# Minibinder design against an Amycolatopsis anti-sigma factor antagonist

The target is an anti-sigma factor antagonist from Amycolatopsis.

Target sequence: MRQWPVGCRGATEIAITVRQIDDSAVVVAVRGEIDSTNAEALSGALSAALPGTARMIVDFGEVTFCGSSGLRVLVLAREACAARGTGFLVLPSPVVRRAVTMCELDRVLPLASEDETVTTRLTGHS

Starting binder sequence: MSILEKIREFLAAQLYYAESYETSSMPPPARRRLRERLQREVEKEFSEEEIEKYIERAEKRLEGMSEDEKKEKFKEFKEAMGL

The two are predicted to dock like this:
Amino acid sequence: MRQWPVGCRGATEIAITVRQIDDSAVVVAVRGEIDSTNAEALSGALSAALPGTARMIVDFGEVTFCGSSGLRVLVLAREACAARGTGFLVLPSPVVRRAVTMCELDRVLPLASEDETVTTRLTGHS
Amino acid sequence: MSILEKIREFLAAQLYYAESYETSSMPPPARRRLRERLQREVEKEFSEEEIEKYIERAEKRLEGMSEDEKKEKFKEFKEAMGL
């Protein structure tokens, strides 16, 4: 009896990079589309970057779609950071900023302003 | 409203907008791909019965708006979906 092939369904591809800025800050940058097929991988990358970090910057500047799964990942990451006393900031794309605002999560998720985004991307400081 | 409820309300509104609004500038494969992504998110977040209630609430909220308010809301949905 033939089994169904494992991995025939692909996840939506995203690019995740992790960069240490100094001894205390990490930038996790994401490019592409975030949906239910890749949200757990993103959540795992954020969780892996969290220990030993005083400040986490989640750079969604090149995110072109952020589904409900992506919003959940951000909320959970913010909660995990809060539990450890780790700073948390999102660098949004226009798509992400709109999604967060329409969902009324802008009081929960700290989003960088345009000026903060440019400075933070260059220096790791907001 | 809880954070989960806010996310669920937003997702239902996105689906309603995607089903109701046609953008002739968007190629059919891209429209289909967007719809399929939203449907997968919906299947994760809702039972079939639950989503119907949330869609009805989204529809009623939009129908209660002036035409200018509707235009602005649809612009916001387009931006949130990368359109």
């Amino acid at each position: 009896m033939r089994q169904w092939p494992v991995g025939c369904r692909g996840a939506t591809e995203i690019a995740i990079t992790v960069r240490q800025i100094d001894d205390s800050a990490v930038v996790v940058a994401v490019r592409g589309e975030i949906d239910s097929t890749n949200a757990e991988a993103l959540s795992g990358a954020l969780s892996a970057a969290l220990p030993g970090t005083a400040r986490m910057i989640v750079d969604f500047g090149e995110v072109t779609f952020c589904g409900s799964s992506g919003l959940r990942v951000l909320v959970l990451a913010r909660e995990a950071c809060a539990a450890r006393g780790t700073g948390f900031l999102v660098l949004p794309s226009p798509v992400v900023r709109r999604a967060v605002t329409m969902c009324e999560l802008d009081r929960v998720l700290p989003l960088a302003s345009e000026d903060e985004t440019v400075t933070t991307r260059l220096t790791g400081h907001s | 409203m809880s954070i989960l409820e806010k996310i669920r309300e937003f997702l239902a509104a996105q689906l309603y907008y995607a089903e109701s609004y046609e953008t002739s500038s968007m190629p059919p494969p891209a429209r289909r791909r967007l719809r399929e992504r939203l449907q997968r998110e919906v299947e994760k977040e809702f039972s079939e019965e639950e989503i119907e209630k949330y869609i009805e609430r989204a529809e009623k909220r939009l129908e209660g708006m002036s035409e200018d308010e509707k235009k602005e809301k649809f612009k916001e949905f387009k931006e949130a979906m990368g359109l």

All structures and binding outcomes here are computed, and none has been measured.

## Trial 1: K6→D and R33→H

Swapped into the starting binder, our first incumbent, K6→D and R33→H are predicted to impair binding severely. Binder K6, in helix 1, lies against target E104 and hydrogen-bonds to its backbone, while binder R33, in helix 2, has no stable contact. Aspartate may repel E104, but the mutant cannot be placed reliably and neither mutation is tested alone.

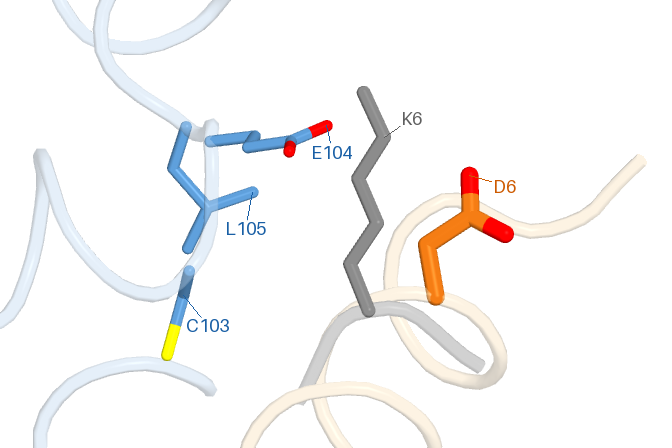
K6→D beside target C103, E104 and L105, with the old side chain gray, the new one orange and target residues blue. Only one of the repeated predictions is pictured each time, with dashes for its possible hydrogen bonds; the text follows the consensus of the predictions, so the two can differ.

## Trial 2: I3→P and L11→A

I3→P with L11→A brings a predicted gain in complex formation. In helix 1, proline keeps isoleucine's hydrophobic contact with target V75 and V108 but gives up L105, and alanine only grazes target S68, where leucine rested. Binder L4 now reaches target R72, V75 and L76, while binder R40 loses its salt bridge to target D35. The helix may seat better, though the credit cannot be divided. Both mutations enter the incumbent.

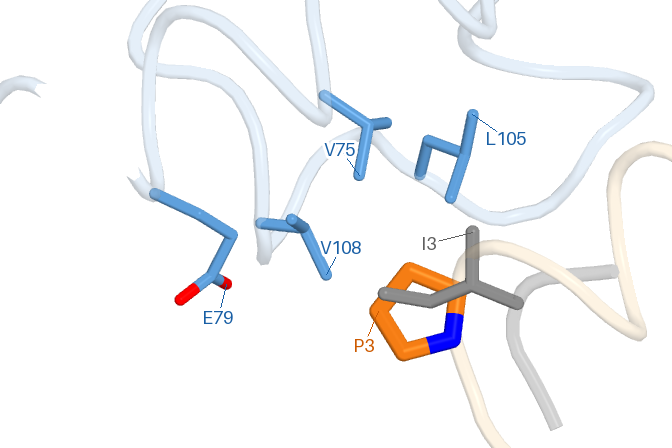
I3→P with target V75, E79, L105 and V108.

## Trial 3: M81→N

M81→N gives a better predicted binder and is kept. Methionine in helix 4 leans on target F65, which asparagine hardly reaches. Binder F10 gains target S68, while binder F77 and A80 ease away from target M102 and A99, respectively. These shifts do not clearly explain the gain.

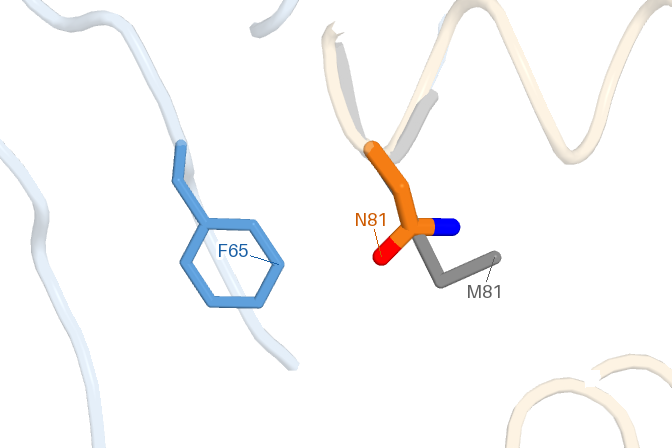
M81→N near target F65.

## Trial 4: R37→E and E41→F

Introduced together, R37→E and E41→F sharply weaken modelled binding. In helix 2, binder R37 forms salt bridges with target E33 and D35, and binder E41 hydrogen-bonds to the backbone and side chains of target S36, S68 and S69. The new E37 takes over bonds to S36 and S69 but puts negative charge near D35. F41 lies against target S68, S69 and R72 without hydrogen bonds, probably a poor match for so polar a site.

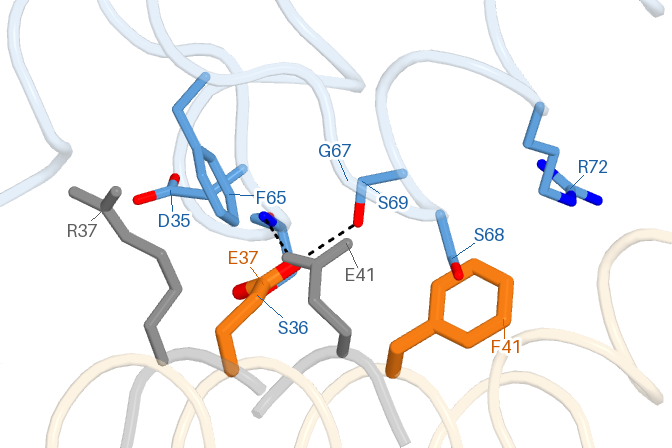
E41→F and R37→E among target D35, S36, F65, S68, S69 and R72.

## Trial 5: R32→E

R32→E makes no appreciable difference to predicted complex formation. Neither side chain at this helix 2 position holds a contact with the target, which probably explains why charge reversal is tolerated. The incumbent stays.

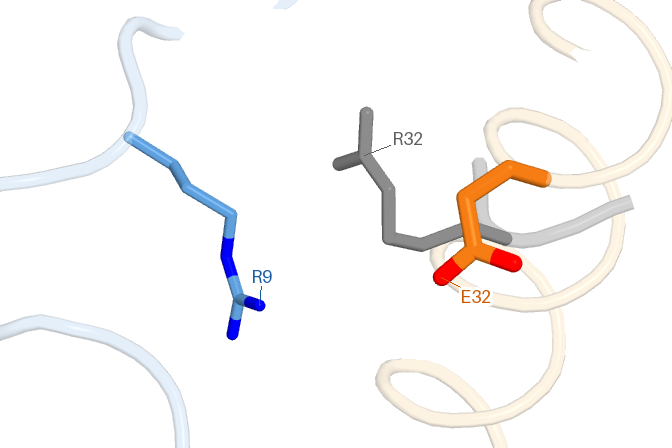
R32→E near target R9.

## Trial 6: F77→V

F77→V yields a worse predicted binder and is dropped. Both side chains only brush target M102 from helix 4, and binder N81 moves onto target F65. Direct contacts do not explain the loss, though the ring may support the binder's own packing.

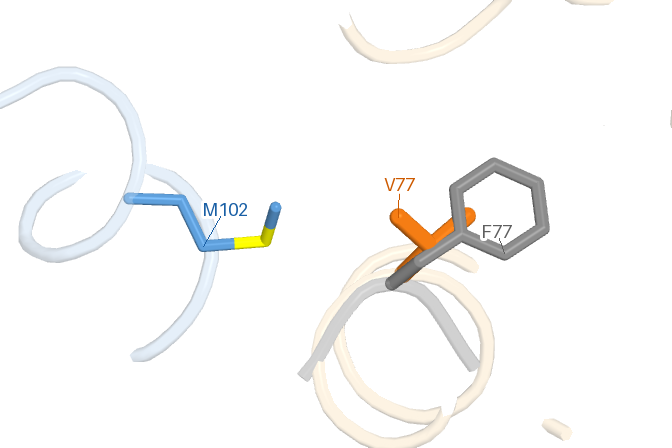
F77→V beside target M102.

## Trial 7: R37→Y and E45→H

Placed in the incumbent, R37→Y and E45→H are expected to damage binding badly. These helix 2 mutations remove the charges that pair binder R37 with target E33 and D35, and binder E45 with target R72. Losing those salt bridges is a plausible cause, but no dependable pose emerges to show the new contacts. Neither is kept.

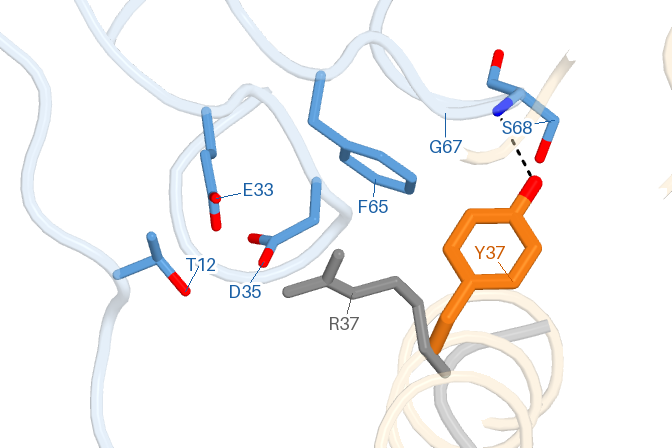
R37→Y with target E33, D35, F65 and their neighbours.

## Trial 8: K6→R and E45→T

For K6→R with E45→T, the computed result is a loss in binding. Arginine gains a salt bridge to target E104 but lacks lysine's hydrogen bond to its backbone. Threonine, short and neutral, loses the salt bridge to target R72. Either loss could outweigh the new ion pair, and both mutations are discarded.

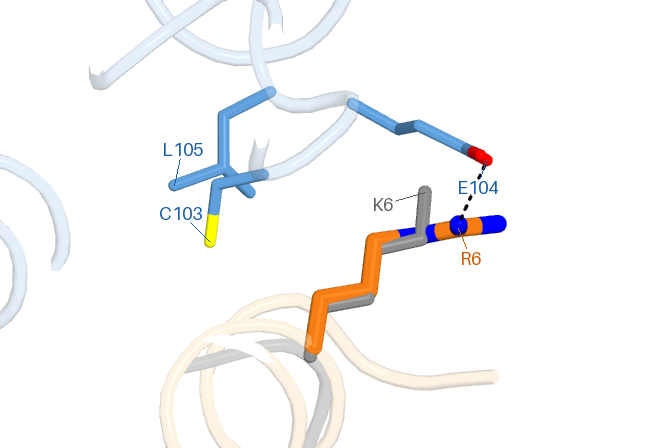
K6→R beside target C103, E104 and L105.

## Trial 9: A18→L

A18→L leaves predicted binding about the same. This helix 1 position has no lasting target contact with either residue, so the added hydrophobic bulk apparently finds no partner. Alanine stays.

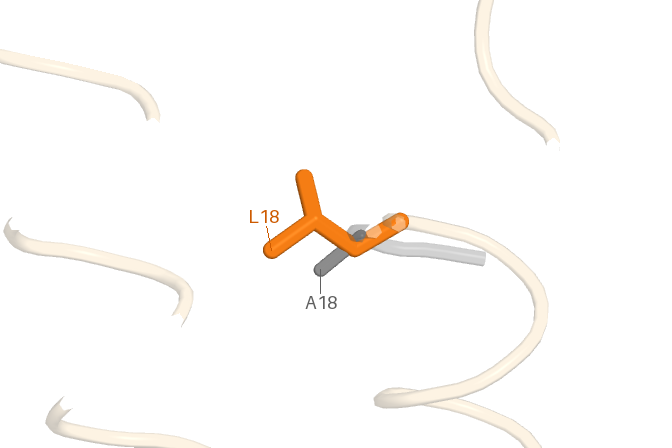
A18→L, with no target residue close enough to draw.

## Trial 10: R8→Y and R32→L

Added to the incumbent, R8→Y and R32→L reduce predicted binding and are dropped. Binder R8 in helix 1 skims target R72, whereas tyrosine makes no stable contact, and position 32 remains off the interface. Binder L4 loses target V75 and L76, so the cost may be an indirect shift of helix 1.

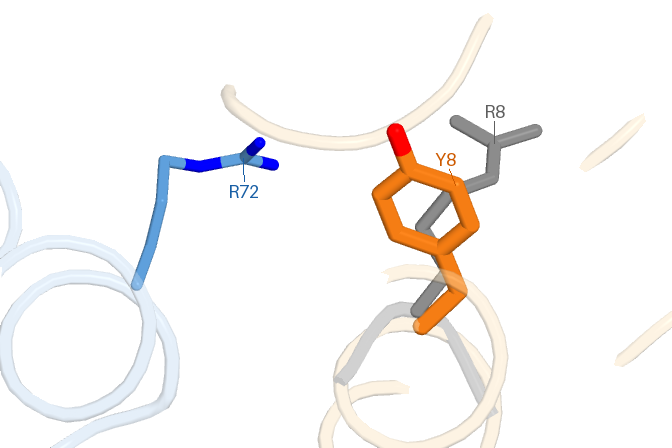
R8→Y near target R72.

## Trial 11: N81→W

N81→W has little consequence for modelled complex formation. Like asparagine, tryptophan merely brushes target F65, and it also grazes target T64. Binder F77 regains target M102 while binder F10 loses target S68. With such different side chains faring alike, position 81 seems peripheral. Asparagine stays.

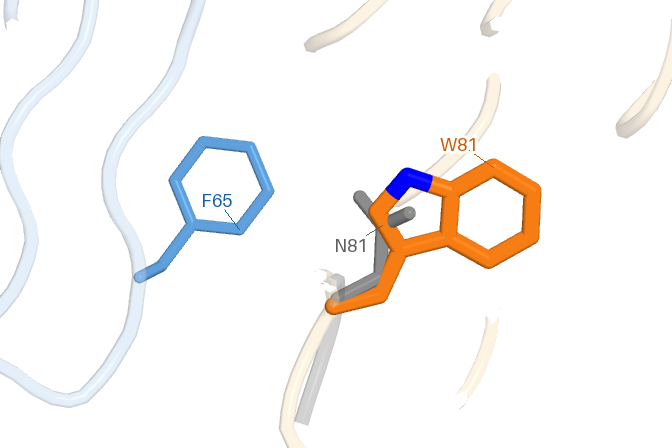
N81→W near target F65.

## Trial 12: I7→S

I7→S makes a far worse predicted binder. From helix 1, isoleucine fills a largely hydrophobic patch lined by target S68, L71, R72, V75, C103 and L105. Serine retains only glancing contacts, and binder K6 no longer lies against target E104. A small polar side chain probably leaves the patch unfilled, and isoleucine stays.

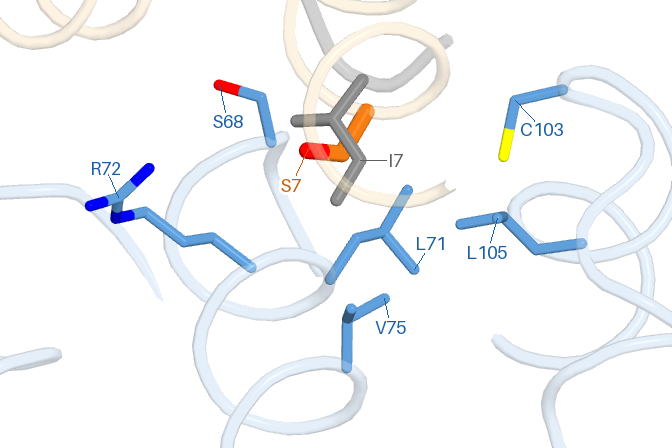
I7→S among target S68, L71, R72, V75, C103 and L105.

## Trial 13: E41→S

Swapped in alone, E41→S greatly impairs predicted binding and is rejected. Serine touches target G67 and has a backbone hydrogen bond to target S68, but loses glutamate's network with target S36, S68 and S69. That network evidently outweighs any repulsion between glutamate and target D35, in keeping with trial 4.

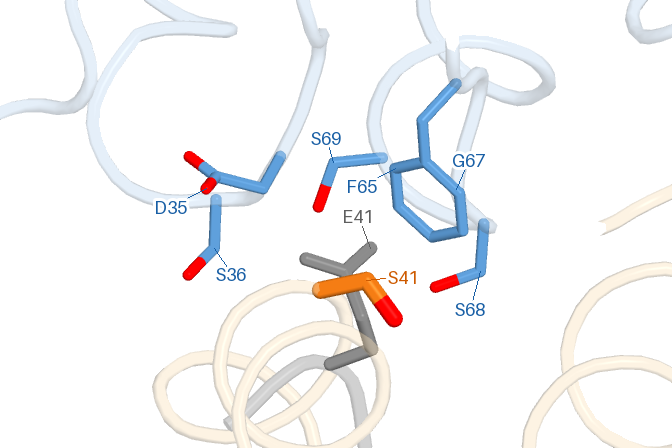
E41→S with target D35, S36, G67, S68 and S69.

## Trial 14: A80→K

A80→K brings a large predicted loss in complex formation. Alanine in helix 4 sits against target R98. Lysine also reaches target M102, while binder F10 loses target S68. A long, positive side chain may crowd the site or repel R98, so alanine is retained.

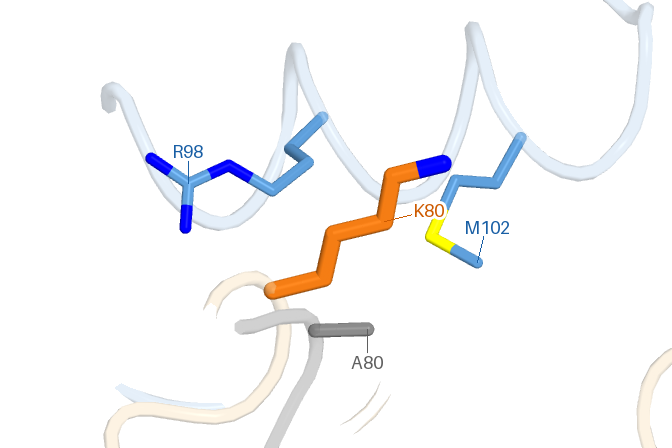
A80→K near target R98 and M102, with the old binder laid onto the new pose.

## Trial 15: K44→S

K44→S produces a better predicted binder and joins the incumbent. Lysine in helix 2 rests on target S36, whereas serine only skims S36 and S69. Binder L38 now meets target F65, and binder E45 gains a hydrogen bond to target S68. The shorter side chain may let the helix settle closer.

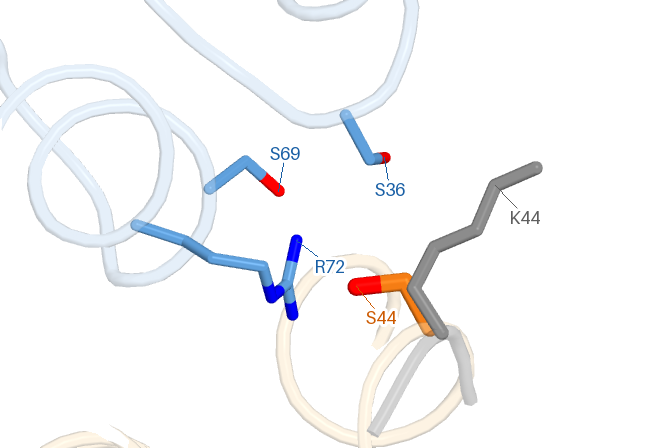
K44→S with target S36, S69 and R72.

## Trial 16: F77→L

In the new incumbent, F77→L lowers predicted binding and is dropped. As with valine, contact with target M102 stays marginal and binder N81 moves onto target F65. Hydrophobicity alone seems insufficient, and the ring's size or shape may help position helix 4.

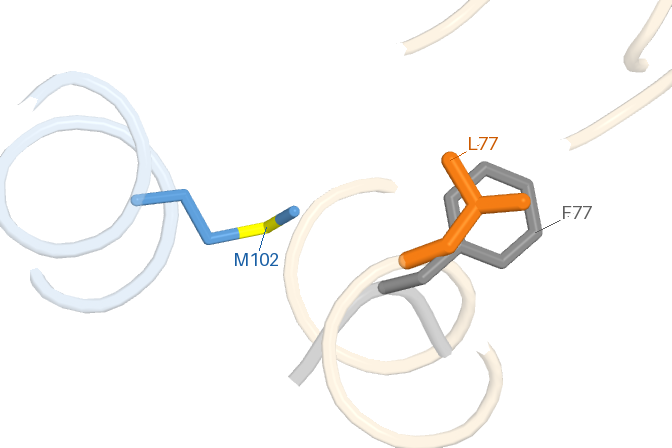
F77→L beside target M102.

## Trial 17: A11→Q

A11→Q causes a large computed loss in binding. Glutamine presses on target S68, which alanine only grazes. Binder F10 loses S68, binder L38 loses target F65, and binder E41 loses a hydrogen bond to target S36. The longer side chain may wedge its neighbours away, and alanine stays.

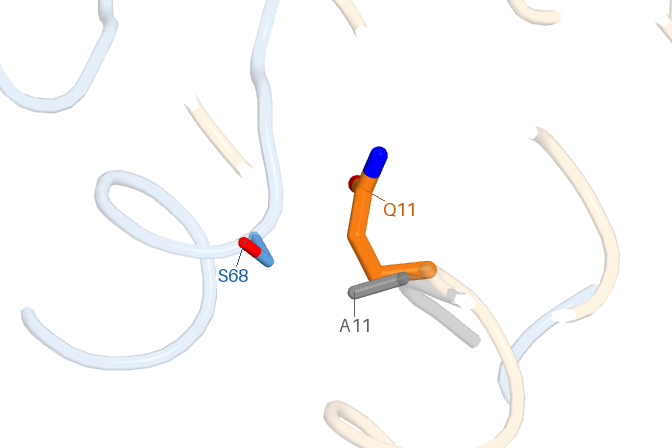
A11→Q beside target S68.

## Trial 18: R61→K and F77→L

R61→K with F77→L gives a worse predicted binder, and neither is kept. Position 61, in helix 3, stays clear of the target. L77 again only brushes target M102, and binder L38 loses target F65. Since F77→L alone has a similar outcome, it is the likelier cause.

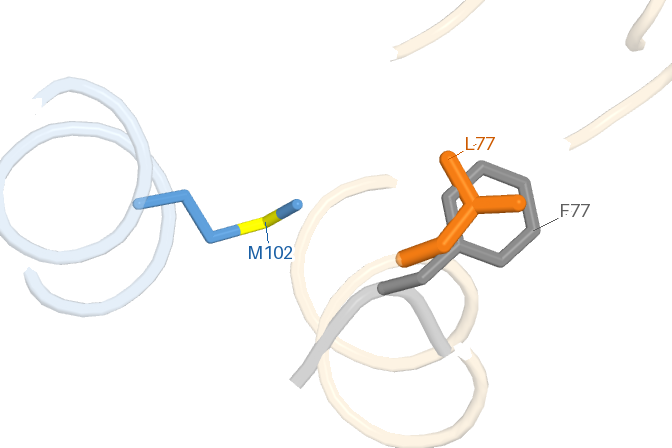
F77→L, from the double mutant, beside target M102.

## Trial 19: F10→L and E45→S

Built into the incumbent, F10→L and E45→S are predicted to weaken binding greatly. Binder F10 in helix 1 spans target S68, L71, A99, M102 and C103, but leucine reaches only M102 and C103. Serine gives up the salt bridge to target R72 and the hydrogen bond to target S68. Both losses could matter, and the pair is rejected.

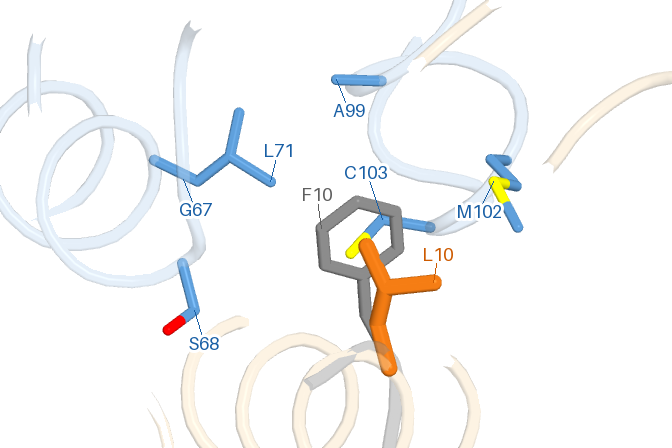
F10→L with target S68, L71, A99, M102 and C103.

## The final design

The best design carries I3→P, L11→A, K44→S and M81→N. It is predicted to bind far better than the start, with a confidently modelled interface.

Final binder sequence: MSPLEKIREFAAAQLYYAESYETSSMPPPARRRLRERLQREVESEFSEEEIEKYIERAEKRLEGMSEDEKKEKFKEFKEANGL

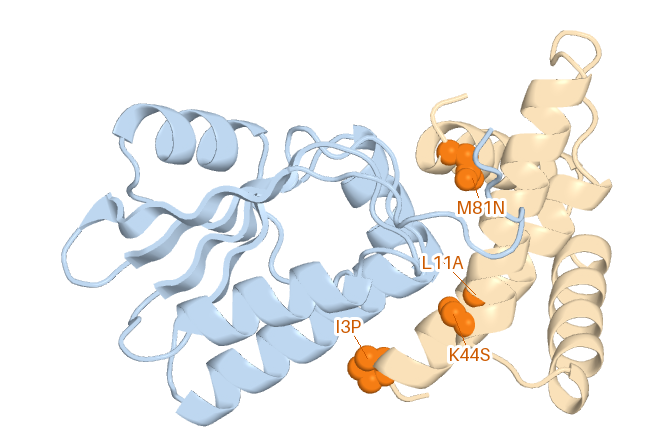
The final complex, with the target pale blue, the binder pale orange and the mutated side chains as orange spheres.

## What this target wants from a binder

The predictions favor large hydrophobic side chains at binder positions 7 and 10, covering target L71, V75, M102, C103 and L105, and glutamate at 41 to hydrogen-bond with target S36, S68 and S69. Isoleucine 7 and glutamate 41 have the firmest support, since each is replaced alone.

Complementary charges surround this core, with binder R37 facing target E33, K6 facing E104, E45 facing R72, and E76 and E79 facing R98. The predictions favor keeping them, although the first three are changed only in double mutants and the last two are untested.

Small residues fare best at binder positions 11, 44 and 80, and phenylalanine at 77 despite its slight target contact. The models argue against glutamine at 11, lysine at 80 and trimming the hydrophobic or polar anchors, while the single mutations at 18 and 32, away from the interface, offer no predicted gain.